The site on this target, an MPN domain-containing protein from unclassified Acidobacteriota, presented a mixed chemical problem. Aromatic and aliphatic side chains lay close to charged ones on a helix and neighbouring loops, so a binder had to bury nonpolar surface without stranding polar groups. All structures and binding outcomes described here came from computation, not experiment.

Target sequence: MLEAIAAHARRDSPQECCGLLIGSDTEVIEAVATANIAQDPRRRYEVAPAEHFAQIRRCRDERSPDGTPLRVMGVYHSHPHSDPVPSPTDLEQAFEEFLYLIAGPAEPPGAMTIRGYRLRAGAFEVVELMEASIDDR

Starting nanobody (VHH): QVQLQESGGGLVQAGGSLRLSCVASGRSISEMLMVWFRQAPGKERKFVAAILGRASSAAESVKGRFTISRDNAKNTVHLQMNSLKPEDTAVYYCHSVDMANDEEYWGKGTQVTVSS

This is the structural model for those sequences.
Amino acid sequence: MLEAIAAHARRDSPQECCGLLIGSDTEVIEAVATANIAQDPRRRYEVAPAEHFAQIRRCRDERSPDGTPLRVMGVYHSHPHSDPVPSPTDLEQAFEEFLYLIAGPAEPPGAMTIRGYRLRAGAFEVVELMEASIDDR
Amino acid sequence: QVQLQESGGGLVQAGGSLRLSCVASGRSISEMLMVWFRQAPGKERKFVAAILGRASSAAESVKGRFTISRDNAKNTVHLQMNSLKPEDTAVYYCHSVDMANDEEYWGKGTQVTVSS
């Protein structure tokens, strides 16, 4: 799924892409691409509340393979021209305990990397990303 | 615990306007996803509009006619409904989702009737 996020970020560049993360507290099952409805999508992202709500409703109807409830548990977006680090605006709009994935340029030039963060106690904490699960140790 | 109370419904002629209000008590709605639904007789509830933070959305069928807004100081969400049509006749429900606690709440609804 990280490859799908990177592809979305490349496709939408120079505009920021965005989408929702579906899963449990410990695992992202799906990344759902959403339209960026921000007034200036080259510098900001906004997920349409209707798309956000639709995924919340969908999760109410579905379960993970092990019976754990699915939920919208995070958001991803891209920084086409800056490091994959949360901006002050990202901090102001973040929800506590949500996973935030940010795709941005990496070394060597043309590479894309994805960094994970969670908002805890008013600050973003770095999260280690693993292909099968998210581990914040 | 959040309680939601809708008001502002009633009978209006086609082409008219109504402003619905949803007052929340118990907790602040400033960080919640707030949604308006409507349900016509014999039909399923349908999404009308939603607001989260500064962003808002409306269903295609009401886009340009209905506007959702939030007054955090009064803990209230509004739905401004303009250019009303008979097919807008429904019970309108306020709904809130507290994503931090994965909790949701429903109001009891307010009737909107648009006469031709």

Residues were numbered sequentially along each chain, not by an antibody scheme. In the starting model, binder Leu33, Val35, Phe37, His95 and Val97 surrounded target Phe53. The binder's CDR2 loop covered target Pro49, while CDR3 reached target Phe95, Phe98, Arg57 and Arg60. Each candidate carried one change to the binder and was compared with the parent sequence, meaning the top-ranked design at that point.

## Candidate 1: I51V

I51V left predicted binding essentially unchanged. Binder Ile51, in CDR2, only grazed target Pro49, and valine, one carbon smaller, did the same. The trimmed carbon apparently contributed little, and the parent sequence was retained.

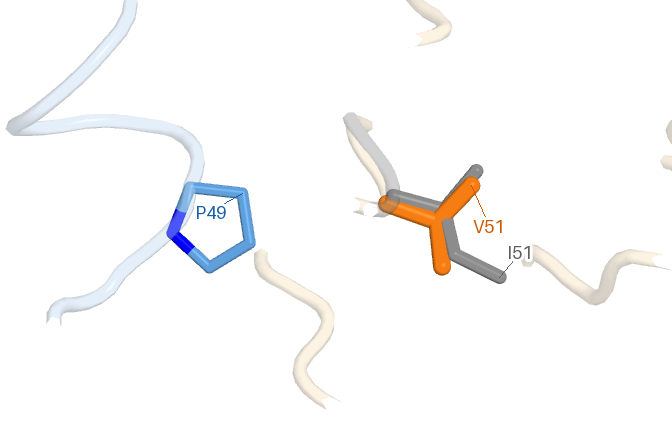
I51V beside target Pro49, with the old side chain in gray, the new one in orange and target residues in blue. These views use one predicted model apiece and draw its polar contacts as dashes; the text goes by what most predictions agree on, which may be fewer bonds.

## Candidate 2: S57P

S57P gave a far poorer predicted binder and was discarded. Binder Ser57, in CDR2, had rested against target Pro49 and Ala50 and hydrogen-bonded to the backbone of the latter. With proline, no reliable binding arrangement emerged. Proline has neither a hydroxyl nor a backbone NH, so loss of that hydrogen bond was a plausible cause.

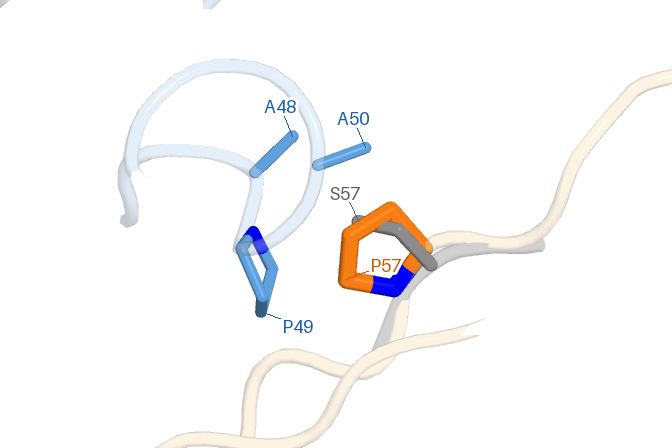
S57P laid onto the parent's pose, with target Ala48, Pro49 and Ala50.

## Candidate 3: L33P

The L33P candidate was inferior by the score and was not kept. Binder Leu33, in CDR1, had pressed against target Phe53, whereas proline merely brushed target Ile56. Binder Val97 also lost its contact with that phenylalanine, although binder Asn101 gained one with target Arg60. The shorter side chain probably left the aromatic ring less well enclosed.

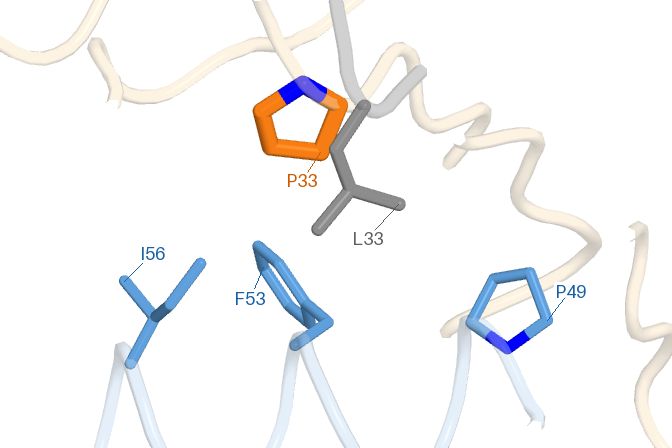
L33P with target Pro49, Phe53 and Ile56.

## Candidate 4: E104Q

E104Q was predicted to weaken binding greatly, so the parent sequence stood. Binder Glu104, in CDR3, had formed salt bridges with target Arg57 and Arg60, and the glutamine variant could not be placed on the target with confidence. Because glutamine keeps nearly the same shape but is neutral, the result pointed to a need for negative charge beside these arginines.

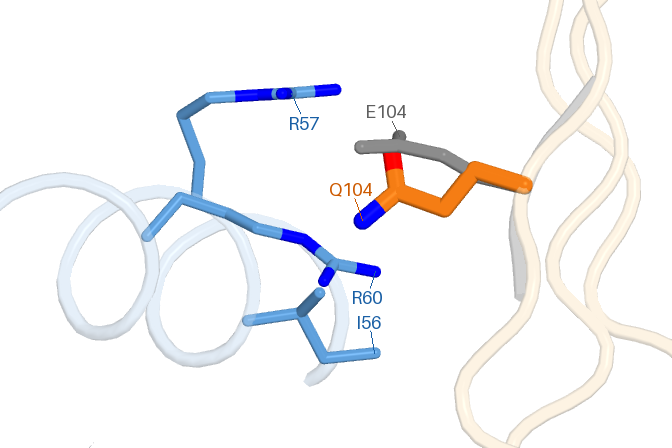
E104Q laid onto the parent's pose, with target Ile56, Arg57 and Arg60.

## Candidate 5: L33W

With L33W, the nanobody was much less likely to bind, by the model, and the change was dropped. The contact between binder Leu33 and target Phe53 gave way to an uncertain complex. Tryptophan is also hydrophobic, but its broad, rigid ring may not have fitted among the other CDR and framework residues around the phenylalanine.

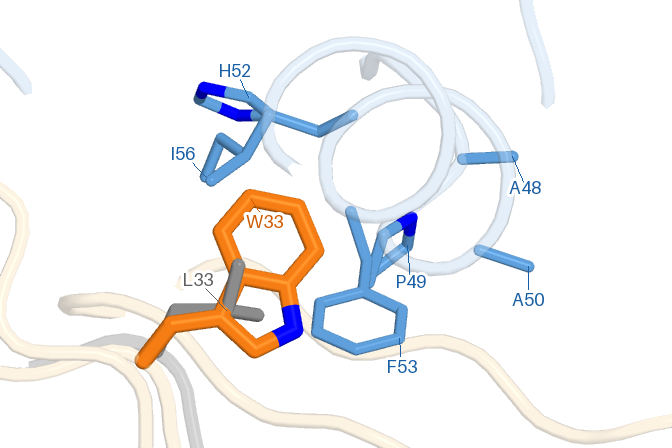
L33W with target Ala48, Pro49, Ala50, His52, Phe53 and Ile56.

## Candidate 6: D102E

D102E produced a better predicted binder and became the parent sequence. Binder Asp102, in CDR3, had formed a salt bridge with target Arg60. Glutamate, with the same charge and one more methylene, instead made only glancing contacts with target Ile56, Arg60, Arg71 and Val72. Binder Met99 also lost contact with target Phe98. The added reach may have helped, but these contacts did not explain the gain.

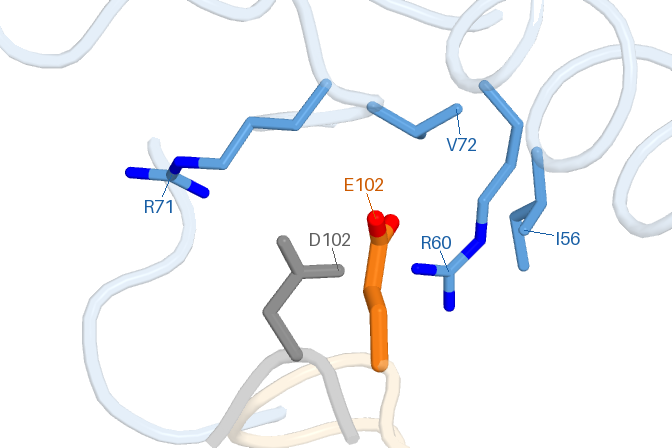
D102E with target Ile56, Arg60, Arg71 and Val72.

## Candidate 7: S57F

By the score, S57F was far inferior, and it was set aside. Binder Ser57 had sat against target Ala50 and hydrogen-bonded to its backbone, while the phenylalanine variant found no dependable placement. A large ring without a hydroxyl presumably suited this close approach to the target's main chain poorly.

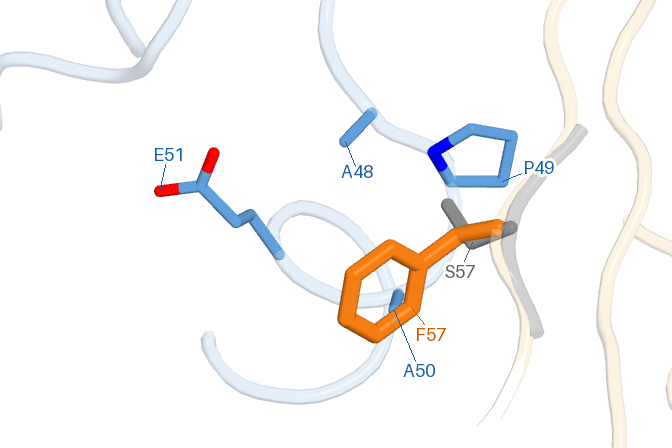
S57F laid onto the parent's pose, with target Ala48, Pro49, Ala50 and Glu51.

## Candidate 8: A55K

A55K was predicted to weaken binding sharply and was not adopted. Binder Ala55, in CDR2, had nestled against target Glu46 and Pro49. Lysine could in principle have paired with the glutamate, yet the model settled on no credible complex. A space suited to a methyl group may have been too tight for a long, charged chain.

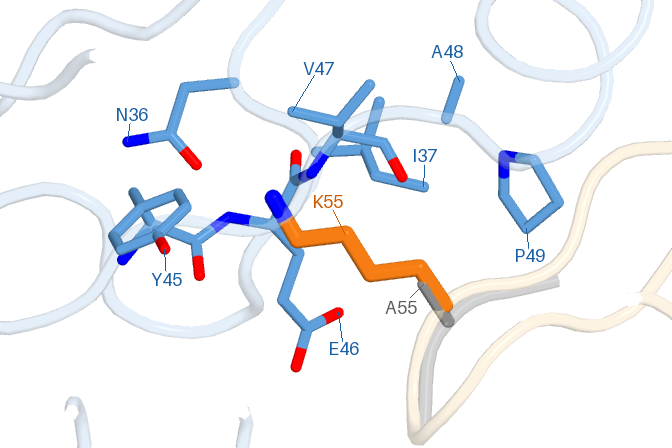
A55K laid onto the parent's pose, with target Asn36, Ile37, Tyr45, Glu46, Val47, Ala48 and Pro49.

## Candidate 9: L33K

The L33K candidate was a much poorer predicted binder and was discarded. Lysine replaced the leucine that met target Phe53, and the binding geometry became uncertain. Burying a charge there was probably costly. Together with the proline and tryptophan results, this suggested that binder position 33 needed a nonpolar side chain of about leucine's size.

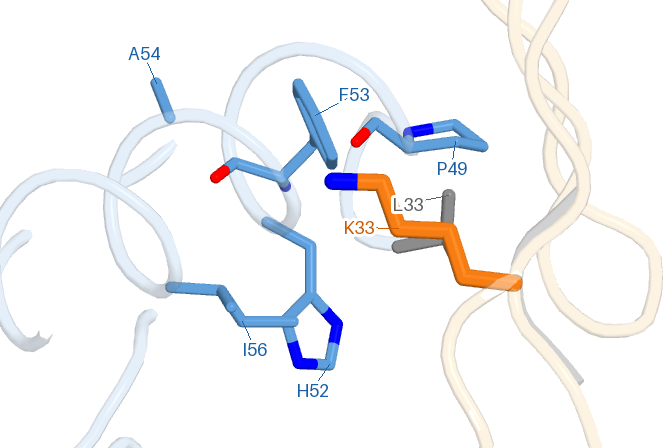
L33K laid onto the parent's pose, with target Pro49, His52, Phe53, Ala54 and Ile56.

## Candidate 10: E104W

E104W made the nanobody far less likely to bind, by the model, and the parent sequence remained. In that parent, binder Glu104 lay against target Arg60 and formed a salt bridge with it. Tryptophan can stack with arginine, but it yielded no trustworthy complex here. As with glutamine, removal of the negative charge was the likely cause.

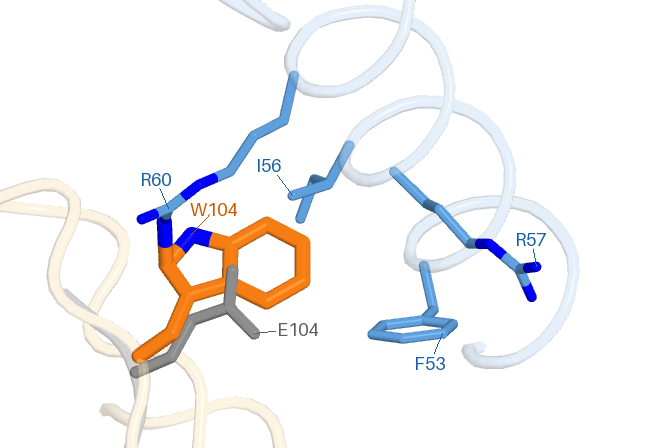
E104W with target Phe53, Ile56, Arg57 and Arg60.

## Candidate 11: M99V

M99V proved markedly inferior by the score and was not kept. Binder Met99, in CDR3, had spanned target His52 and Phe95. Valine contacted target Phe95 and Phe98 but no longer the histidine, and the nanobody shifted on the target. The short, branched side chain seemingly could not fill this aromatic patch as flexible methionine had.

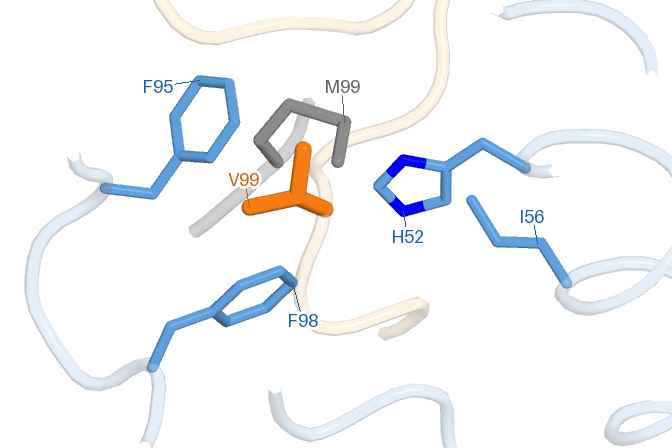
M99V with target His52, Ile56, Phe95 and Phe98.

## Candidate 12: E103W

A large weakening of binding was predicted for E103W, which was dropped. Binder Glu103, in CDR3, had made no persistent contact with the target, yet tryptophan left the complex poorly defined. Direct contacts offered no explanation, though altered loop shape or lost negative charge near the target's arginines was possible.

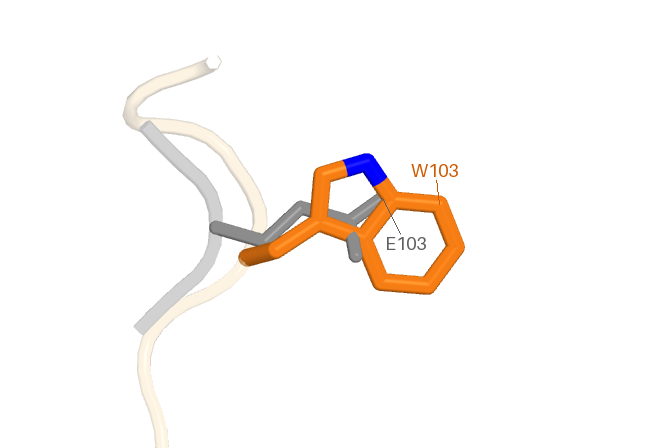
E103W laid onto the parent's pose, with no target residue close enough to be drawn.

## Candidate 13: G53N

G53N was superior by the score and joined D102E in the parent sequence. Binder Gly53, in CDR2, had not engaged the target consistently. Asparagine lay against target Gln93 and hydrogen-bonded to its backbone, and binder Met99 regained contact with target Phe98. The short amide probably supplied a polar anchor where glycine had no side chain to offer.

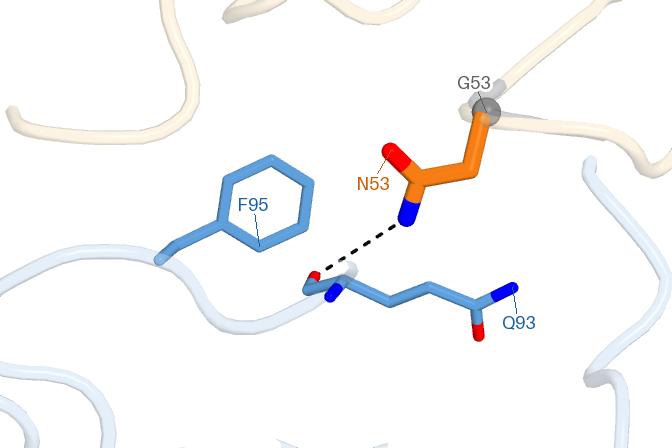
G53N with target Gln93 and Phe95.

## Candidate 14: S57M

S57M yielded a far poorer predicted binder, leaving the parent sequence in place. The hydrogen bond and close fit between binder Ser57 and target Ala50 were replaced by an unresolved binding arrangement. Even flexible methionine fared like proline and phenylalanine. All were larger than serine and lacked its hydroxyl, so the effects of size and hydrogen bonding could not be separated.

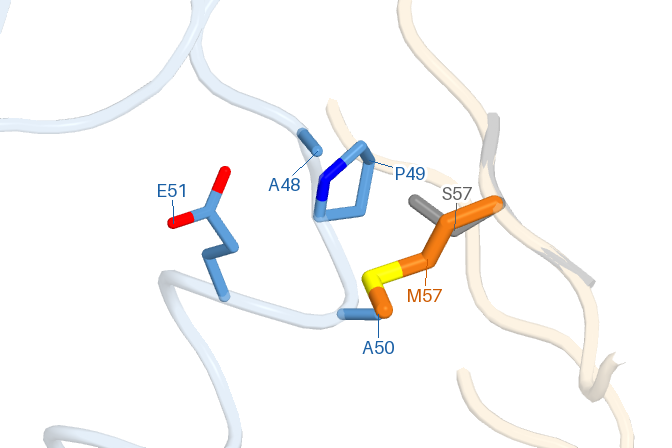
S57M laid onto the parent's pose, with target Ala48, Pro49, Ala50 and Glu51.

## Candidate 15: D98L

D98L was predicted to strengthen binding and was carried forward. Neither aspartate nor leucine at this CDR3 position touched the target consistently. Elsewhere, binder Leu33 gained contact with target His52, while binder Glu102 settled against target Ile56 and hydrogen-bonded to the backbone of target Val72. The benefit therefore appeared indirect, perhaps arising from a better-seated CDR3.

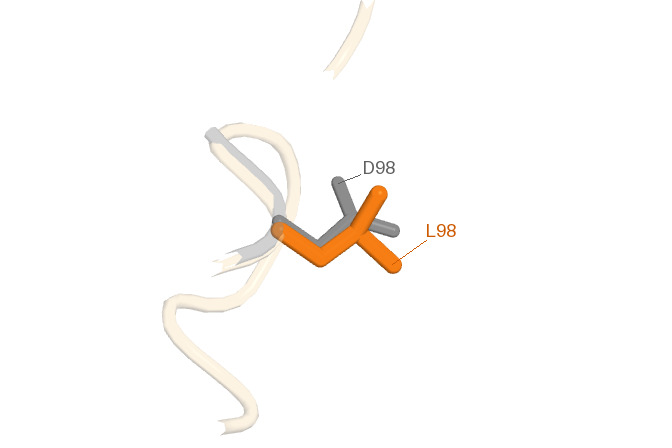
D98L, with no target residue close enough to be drawn.

## Candidate 16: V97T

The V97T candidate was about as likely to bind as the parent sequence, by the model, and was not adopted. Binder Val97, in CDR3, had leaned on target Phe53, whereas threonine only skimmed target Phe53 and Ile56. Their similar branched shapes may have explained why exchanging a methyl for a hydroxyl was tolerated.

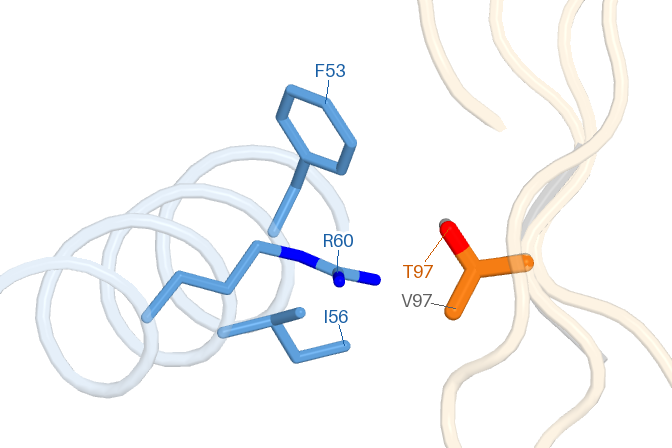
V97T with target Phe53, Ile56 and Arg60.

## The final design and the target's preferences

The top-ranked design combined G53N+D98L+D102E. It was a far better predicted binder than the starting nanobody, and its interface was modelled with confidence.

Final sequence: QVQLQESGGGLVQAGGSLRLSCVASGRSISEMLMVWFRQAPGKERKFVAAILNRASSAAESVKGRFTISRDNAKNTVHLQMNSLKPEDTAVYYCHSVLMANEEEYWGKGTQVTVSS

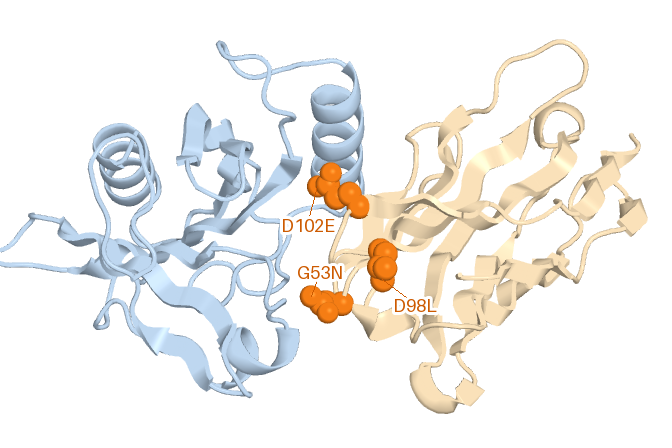
The final complex, with the target in pale blue, the binder in pale orange and the side chains that differ from the start as orange spheres.

The predictions favored a snug, largely nonpolar enclosure for target Phe53, formed by binder Leu33, Val35, Phe37, His95 and Val97. Leucine was preferred at position 33, whereas position 97 tolerated threonine. Binder Met99 provided the long, flexible side chain suited to target His52, Phe95 and Phe98.

Near target Pro49 and Ala50, the model favored small binder residues, namely Ala55 and the hydrogen-bonding Ser57. Around the edges, it favored binder Asn53 against the backbone of target Gln93, a negative charge at binder position 104 for target Arg60, and glutamate at binder position 102, reaching target Ile56, Arg71 and Val72. Binder Arg54 also formed a salt bridge with target Glu92 in the final model, although no candidate tested that position. Without steady target contacts of their own, binder Leu98 was preferred to aspartate and Glu103 to tryptophan.

The predictions argued against enlarging binder positions 55 or 57, putting proline, tryptophan or lysine at 33, shortening Met99 to valine, and neutralizing Glu104.